Designing a minibinder against a Tropicimonas acylphosphatase

The binder covers a surface of Tropicimonas acylphosphatase where a glycine-containing loop runs into a helix, flanked by strands and the end of the chain. Every structure and outcome here is predicted by a model; none comes from an experiment.

The target sequence: MEWDVVKVRVHGRVQGVGYRAWCREEAAVRGLNGWVRNESDGSVTVLIAGPTSTVAEMARLLEHGPSAARVTEVESAHHSGKVAQGFRIEL

The starting binder, a helical protein of 89 residues: MEEIIERIRRLLRNGPYGEGNPEEDFPALAEIIEALRARRGELPARIRAIVEKAYRRIERSEEAGEVNERDIAEIFDLLEVVLDYLERQ

Co-folded model of the target and the binder:
């Protein structure tokens, strides 16, 4: 089974709209590891690790976010290194 | 504490539409924050500080007689951190 780790930066109206809570729920349902964090510039950074197809599915969901979010740009890159089991909200 | 957790979950799912009606979101947020404050002895200092910050926003809004979308958004951000903590226990 192929495994992927991707770091995604999400821009738009993505803070204060429950994006991190939504992200944690979607990742948990899919068994993905990683974390999500609000950035000082108003963006959200997400690290997702798991089977390649599941990571790809999650990345597509991140382009939309929860209904209250308005995503304007998404940047992604493969990430190297180990990722702890579980998905959490980072401060 | 389980009931409070479920209320936060539902609020964040249903109310994260940050362009929603602040007057409807605000009473639910206030009730949750007050319930968390009532049980502050069950919370570590870091989470208590977050709850207190949210409470001061509620209190100021009630005293001013007005609520705005920015205050709602900030309280939502604070509750995301609180929920993450509570669900990891």
């Amino acid at each position: 089974m192929e495994w992927d780790v991707v770091k995604v930066r999400v821009h738009g109206r993505v803070q204060g709209v429950g994006y991190r809570a939504w992200c944690r729920e979607e990742a948990a349902v899919r068994g993905l590891n990683g974390w999500v964090r609000n950035e000082s510039d108003g963006s959200v950074t997400v690290l997702i690790a798991g089977p390649t197809s599941t990571v790809a599915e999650m990345a597509r969901l991140l382009e939309h976010g929860p209904s209250a979010a308005r995503v304007t740009e998404v940047e992604s890159a493969h990430h190297s290194g180990k990722v702890a089991q579980g998905f959490r909200i980072e401060l | 504490m389980e009931e409070i957790i479920e209320r936060i979950r539902r609020l964040l799912r249903n109310g994260p539409y940050g362009e929603g009606n602040p007057e409807e979101d605000f009473p639910a947020l206030a009730e949750i924050i007050e319930a968390l404050r009532a049980r502050r002895g069950e919370l570590p200092a870091r989470i208590r500080a977050i709850v207190e910050k949210a409470y001061r926003r509620i209190e100021r809004s009630e005293e001013a007689g007005e609520v705005n979308e920015r205050d709602i958004a900030e309280i939502f951000d604070l509750l995301e951190v609180v929920l993450d903590y509570l669900e990891r226990q």

On the target, Gly16, Val17 and Gly18 lead into the helix bearing Tyr19, Arg20, Ala21, Arg24 and Glu25, with Arg13 to one side and Arg88, Ile89 and Leu91 to the other. The binder meets them mainly with its first and fourth helices. Each candidate is made from the running best and compared with it, and every substitution is in the binder.

How does D77L change predicted affinity for the target? Binder Asp77, in the fourth helix, hydrogen-bonds to the backbone of target Gly16 and holds target Arg20 through a salt bridge and a backbone hydrogen bond.

Result: It probably lowers it sharply. No reliable bound arrangement emerges. Leucine is close to aspartate in size but has no charge or polar side-chain atoms, the likely source of the trouble.

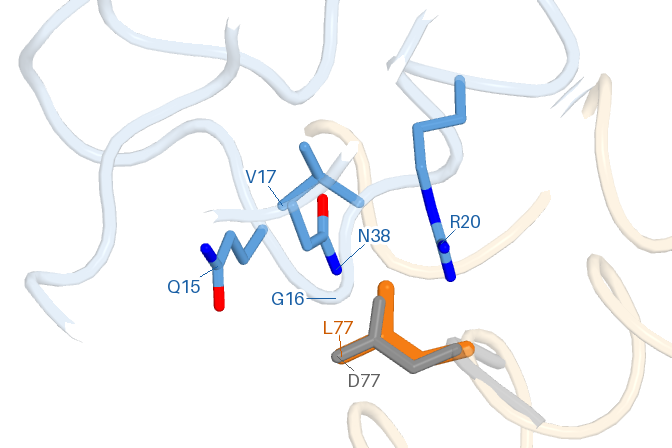
D77L overlaid on the earlier pose, with the old side chain gray, the new one orange, and target residues including Gly16 and Arg20 blue. Only one of the repeated predictions is pictured each time, with dashes for its possible hydrogen bonds; a bond that most other predictions lack is treated as absent in the text.

Does E69F render the binder less effective? Binder Glu69, early in the fourth helix, forms a salt bridge with target Arg13.

Result: Yes, far less effective in the prediction, and its placement becomes uncertain. An aromatic ring can lie against arginine, but apparently cannot stand in for the opposite charge here.

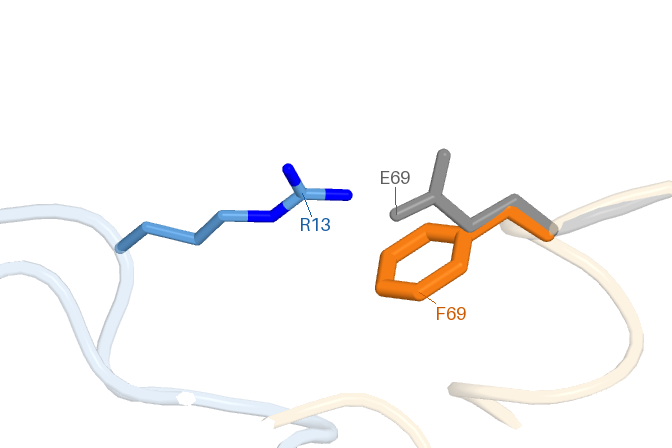
E69F overlaid on the earlier pose, beside target Arg13.

Claim: E80M is predicted to make a better binder than the running best. Agree or disagree? Binder Glu80 rests against target Gly18, Arg20 and Ala21, hydrogen-bonds to the backbone of Tyr19, Arg20 and Ala21, and pairs with Arg20's charge.

Result: Disagree; it is predicted to bind far worse, with no trustworthy docking. The start of a helix exposes backbone NH groups that suit a carboxylate, and methionine probably leaves the target's unsatisfied.

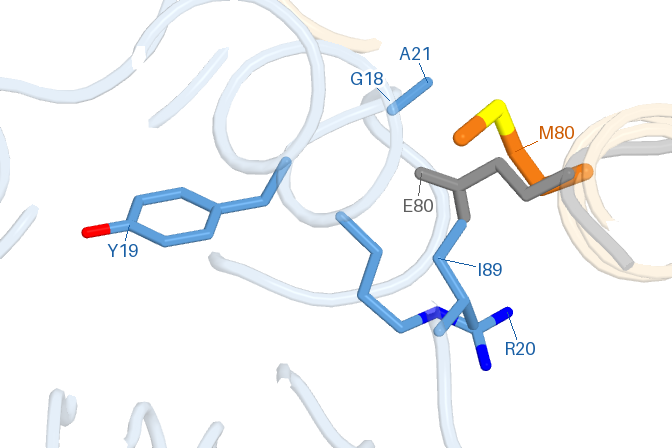
E80M overlaid on the earlier pose, near target Gly18, Tyr19, Arg20 and Ala21.

Should A73R/D84P be avoided? Both lie in the binder's fourth helix. Ala73 sits against target Gly16, while Asp84 contacts target Arg24 and Ile89, with a salt bridge to the former and a hydrogen bond to the latter's backbone.

Result: Yes, predicted binding drops steeply, and the complex is poorly defined. Arginine may crowd the target loop and proline may disrupt the helix, but this pair cannot tell us which matters.

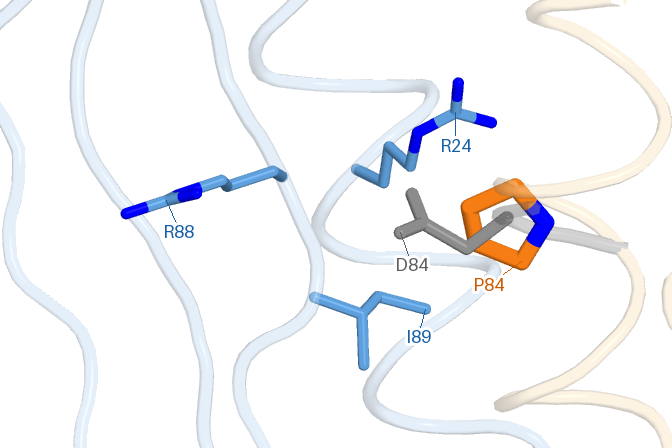
D84P overlaid on the earlier pose, near target Arg24, Arg88 and Ile89.

What's the binding verdict on D84A? Here binder Asp84, the partner of target Arg24 and Ile89, changes alone.

Result: Unfavorable, with much weaker modelled binding and no dependable pose. Alanine suits helices well, so the loss probably reflects the missing carboxylate.

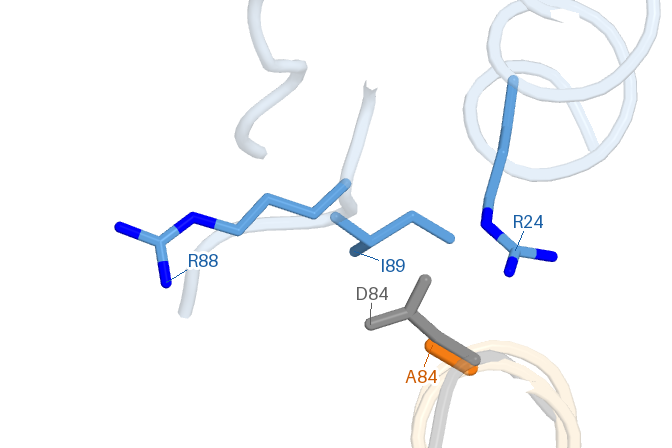
D84A overlaid on the earlier pose, near target Arg24, Arg88 and Ile89.

What does D77E/E80R do to computed affinity? Binder Asp77 and Glu80 both pair with target Arg20 and hydrogen-bond to the target backbone nearby.

Result: It probably lowers it greatly, and the binder finds no convincing position. One substitution lengthens an acid, and the other brings positive charge toward an arginine. The charge reversal looks more disruptive, but neither is isolated.

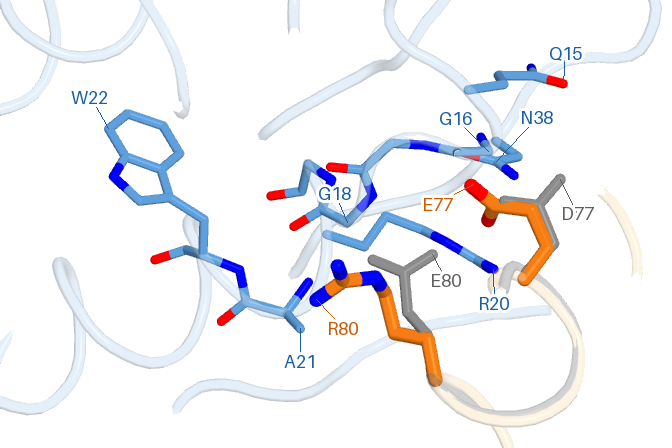
D77E/E80R overlaid on the earlier pose, along target Gln15 through Trp22 and Asn38.

Does D84V make the binder less effective? It puts a branched hydrocarbon where binder Asp84 bridges target Arg24 and Ile89.

Result: Yes, the prediction is far worse and the docking unresolved. Any nonpolar contact that valine might offer Ile89 seems a poor trade for aspartate's polar bonds.

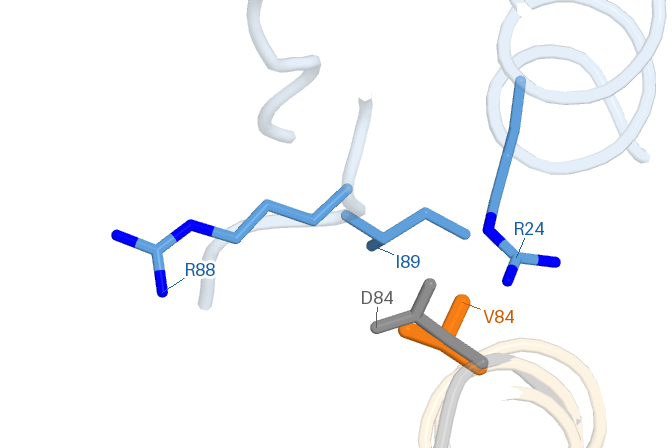
D84V overlaid on the earlier pose, near target Arg24, Arg88 and Ile89.

Claim: P16R improves on the running best. Agree or disagree? Binder Pro16, at the end of the first helix, leans on target Val17.

Result: Disagree; expected binding is far worse, and no contacts can be assigned with confidence. Arginine may simply be too large for a spot so near the target's loops.

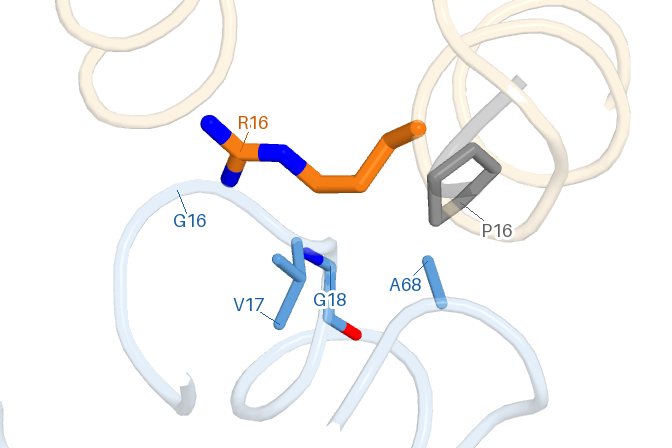
P16R beside target Gly16, Val17, Gly18 and Ala68.

Should we avoid A73D? The methyl group of binder Ala73 lies against target Gly16.

Result: Yes, computed binding falls heavily, leaving no credible arrangement. Aspartate probably forces extra bulk and a charge into a tight space.

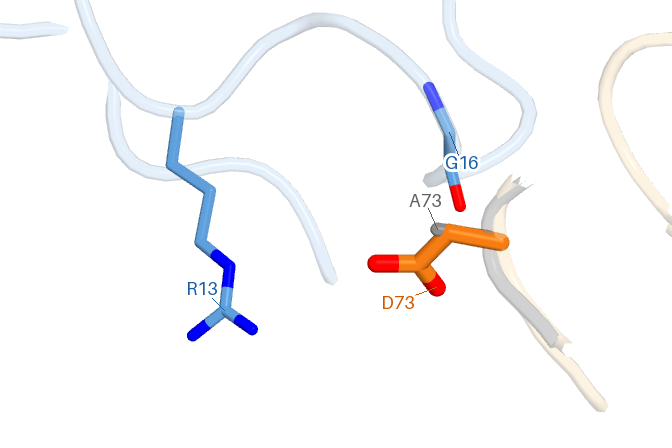
A73D overlaid on the earlier pose, near target Arg13 and Gly16.

What's the verdict on D84E? It keeps the charge that binder Asp84 presents to target Arg24 and the Ile89 backbone, and adds a methylene.

Result: Unfavorable, with weaker predicted binding and an uncertain pose. The drop is milder than with alanine or valine, suggesting that charge helps but reach matters too.

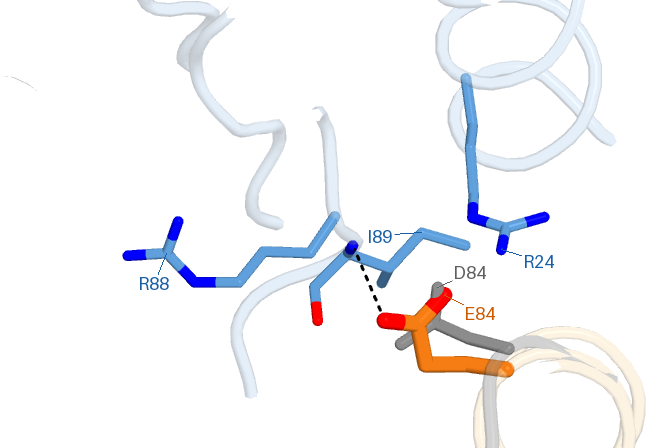
D84E beside target Arg24, Arg88 and Ile89.

How does P16I/D77F change modelled affinity? Binder Pro16 touches target Val17, and binder Asp77 bonds to target Gly16 and Arg20.

Result: It probably lowers it sharply, with no settled complex. Losing Asp77 could be enough, as D77L suggests, so we learn little about isoleucine itself.

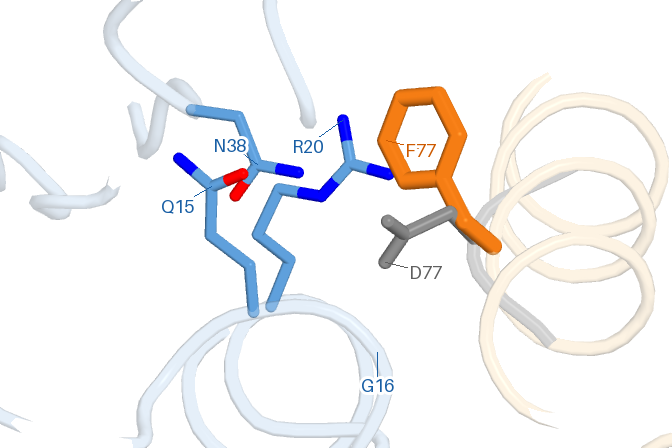
D77F overlaid on the earlier pose, near target Gln15, Gly16, Arg20 and Asn38.

Does A73P/E80R leave the binder less effective? Binder Ala73 meets target Gly16, and binder Glu80 caps the target helix from Tyr19 to Ala21.

Result: Yes, much less effective as modelled, and without a reliable placement. Proline may distort the fourth helix, and arginine cannot accept the capping hydrogen bonds. Either could be responsible.

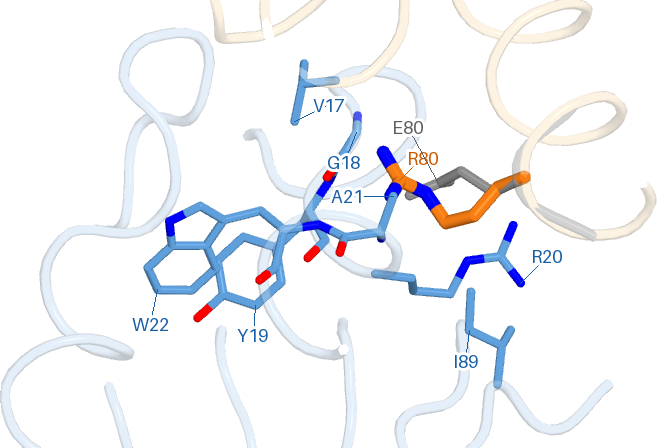
E80R overlaid on the earlier pose, near target Val17 through Trp22 and Ile89.

Claim: P16V/R46M is predicted to bind better than the running best. Agree or disagree? Binder Pro16 rests on target Val17, while binder Arg46, in the third helix, only grazes target Leu91.

Result: Disagree; it is expected to bind far worse, in no well-defined position. Branched valine may fit badly, or Arg46 may support the binder's own fold; the two effects cannot be separated.

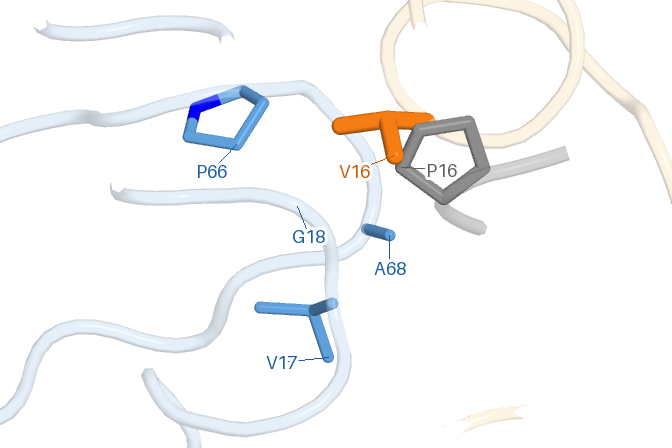
P16V beside target Val17, Gly18, Pro66 and Ala68.

Should D84N be avoided? It keeps the approximate shape of binder Asp84, which bonds to target Arg24 and Ile89, and removes the charge.

Result: Yes, expected binding drops a long way, and the pose is doubtful. Asparagine can still hydrogen-bond, so the salt bridge with Arg24 appears especially important.

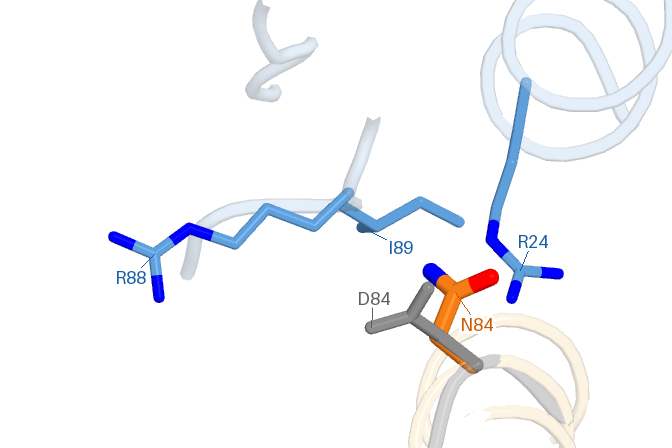
D84N overlaid on the earlier pose, near target Arg24, Arg88 and Ile89.

What's the binding verdict on A73G? It removes the methyl group that binder Ala73 sets against target Gly16.

Result: Favorable, with stronger predicted binding, and this candidate becomes the running best. Gly73 only brushes target Gly16, and binder Asp77 loses its salt bridge with target Arg20. Those losses do not explain the gain, though relief of crowding would fit the A73D result.

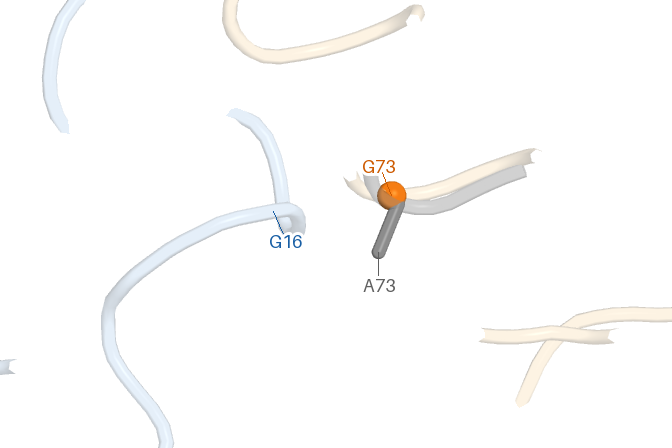
A73G beside target Gly16.

How does E19L, added to A73G, change predicted affinity? Binder Glu19 sits in a loop and makes only marginal contact with target Arg13.

Result: It probably leaves it about unchanged, and the substitution is not kept. Leu19 has no persistent contact with the target, so this position seems peripheral.

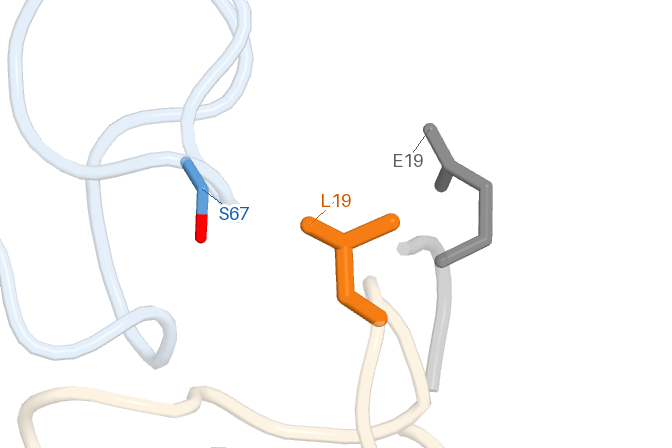
E19L near target Ser67, with the old binder overlaid on the new pose.

Does P16A render the binder less effective? In the running best, binder Pro16 lies against target Val17 and Ala68.

Result: No, it is predicted to be more effective, and P16A joins A73G in the running best. Ala16 nestles against target Gly18 and Pro66 and forms backbone-to-backbone hydrogen bonds with Ser67 and Ala68. Binder Tyr17 now contacts target Trp22 and makes a backbone hydrogen bond with Ser67, while binder Glu80 loses its bond to target Tyr19. Alanine has the backbone NH that proline lacks and, unlike arginine, is probably small enough to allow this close approach.

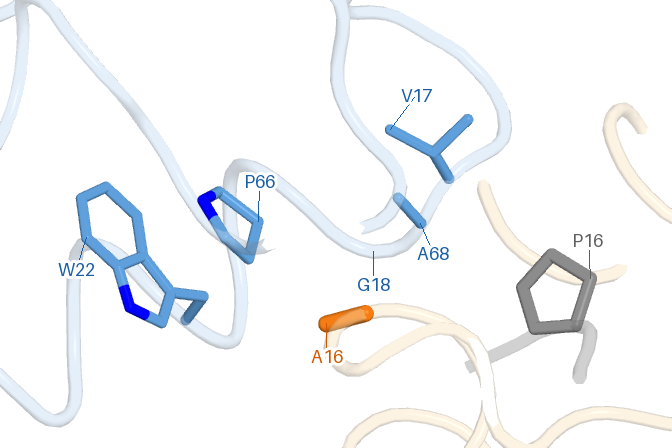
P16A near target Val17, Gly18, Trp22, Pro66 and Ala68, with the old binder overlaid on the new pose.

Claim: G73D beats the running best. Agree or disagree? Binder Gly73 makes only faint contact with target Gly16.

Result: Disagree; modelled binding is far worse, and the docking becomes unreliable. Aspartate has now fared badly here in both backgrounds, which suggests too little room for it.

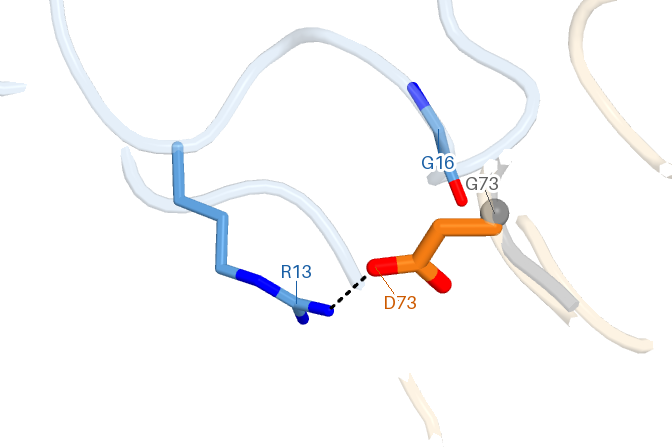
G73D beside target Arg13 and Gly16.

Should G15A/Y17G be avoided? At the end of the binder's first helix, Gly15 skims target Val17 and Ala68, while Tyr17 lies on target Trp22 and makes a backbone hydrogen bond with Ser67.

Result: No, it greatly boosts predicted binding and becomes the running best. Ala15 still only skims the same residues, Gly17 lightly touches target Ser67 and Ala68, and binder Ile50 gains contact with target Leu91. The local contacts do not account for so large a gain. Alanine may steady the helix and glycine may ease the turn, but neither was tested alone.

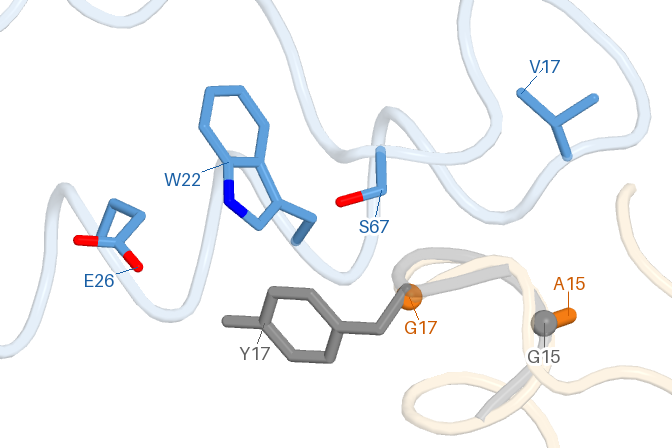
G15A/Y17G near target Val17, Trp22, Glu26 and Ser67.

The best design overall carries G15A/P16A/Y17G/A73G. It is predicted to bind far better than the start, with a confidently modelled interface in which binder Glu80 again bonds to target Tyr19.

Its sequence: MEEIIERIRRLLRNAAGGEGNPEEDFPALAEIIEALRARRGELPARIRAIVEKAYRRIERSEEAGEVNERDIGEIFDLLEVVLDYLERQ

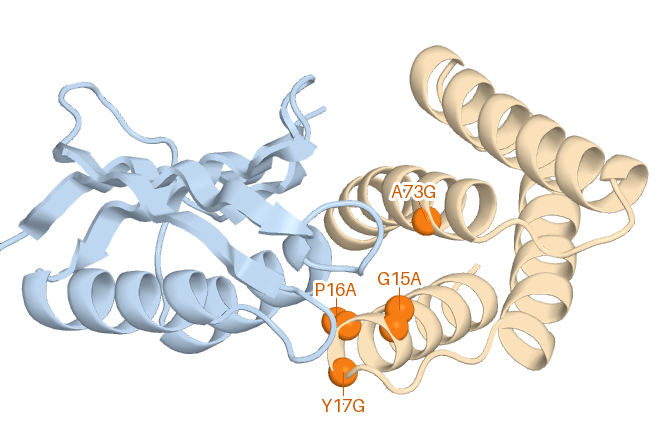
The final complex, with the target pale blue, the binder pale orange, and side chains that differ from the start as orange spheres.

What, then, does this target want? The predictions favor a row of acids along the binder's fourth helix: Glu69 for target Arg13, Asp77 for the Gly16 backbone and Arg20, Glu80 for the exposed start of the target helix, and Asp84 for Arg24 and the Ile89 backbone. At position 84 both charge and length appear to matter, since even glutamate and asparagine fall short.

They also favor small residues where the binder meets the target's loops: glycine at 73, alanine at 16, and Ala15 with Gly17 as a pair. Around this core, binder Leu12 rests on target Ala21, binder Ile50 and Val81 on target Leu91, and binder Arg13 and Glu87 pair with target Glu25 and Arg24 respectively, though none of these positions was varied. The predictions argue against replacing the central acids with nonpolar residues, and against aspartate at 73 or arginine at 16.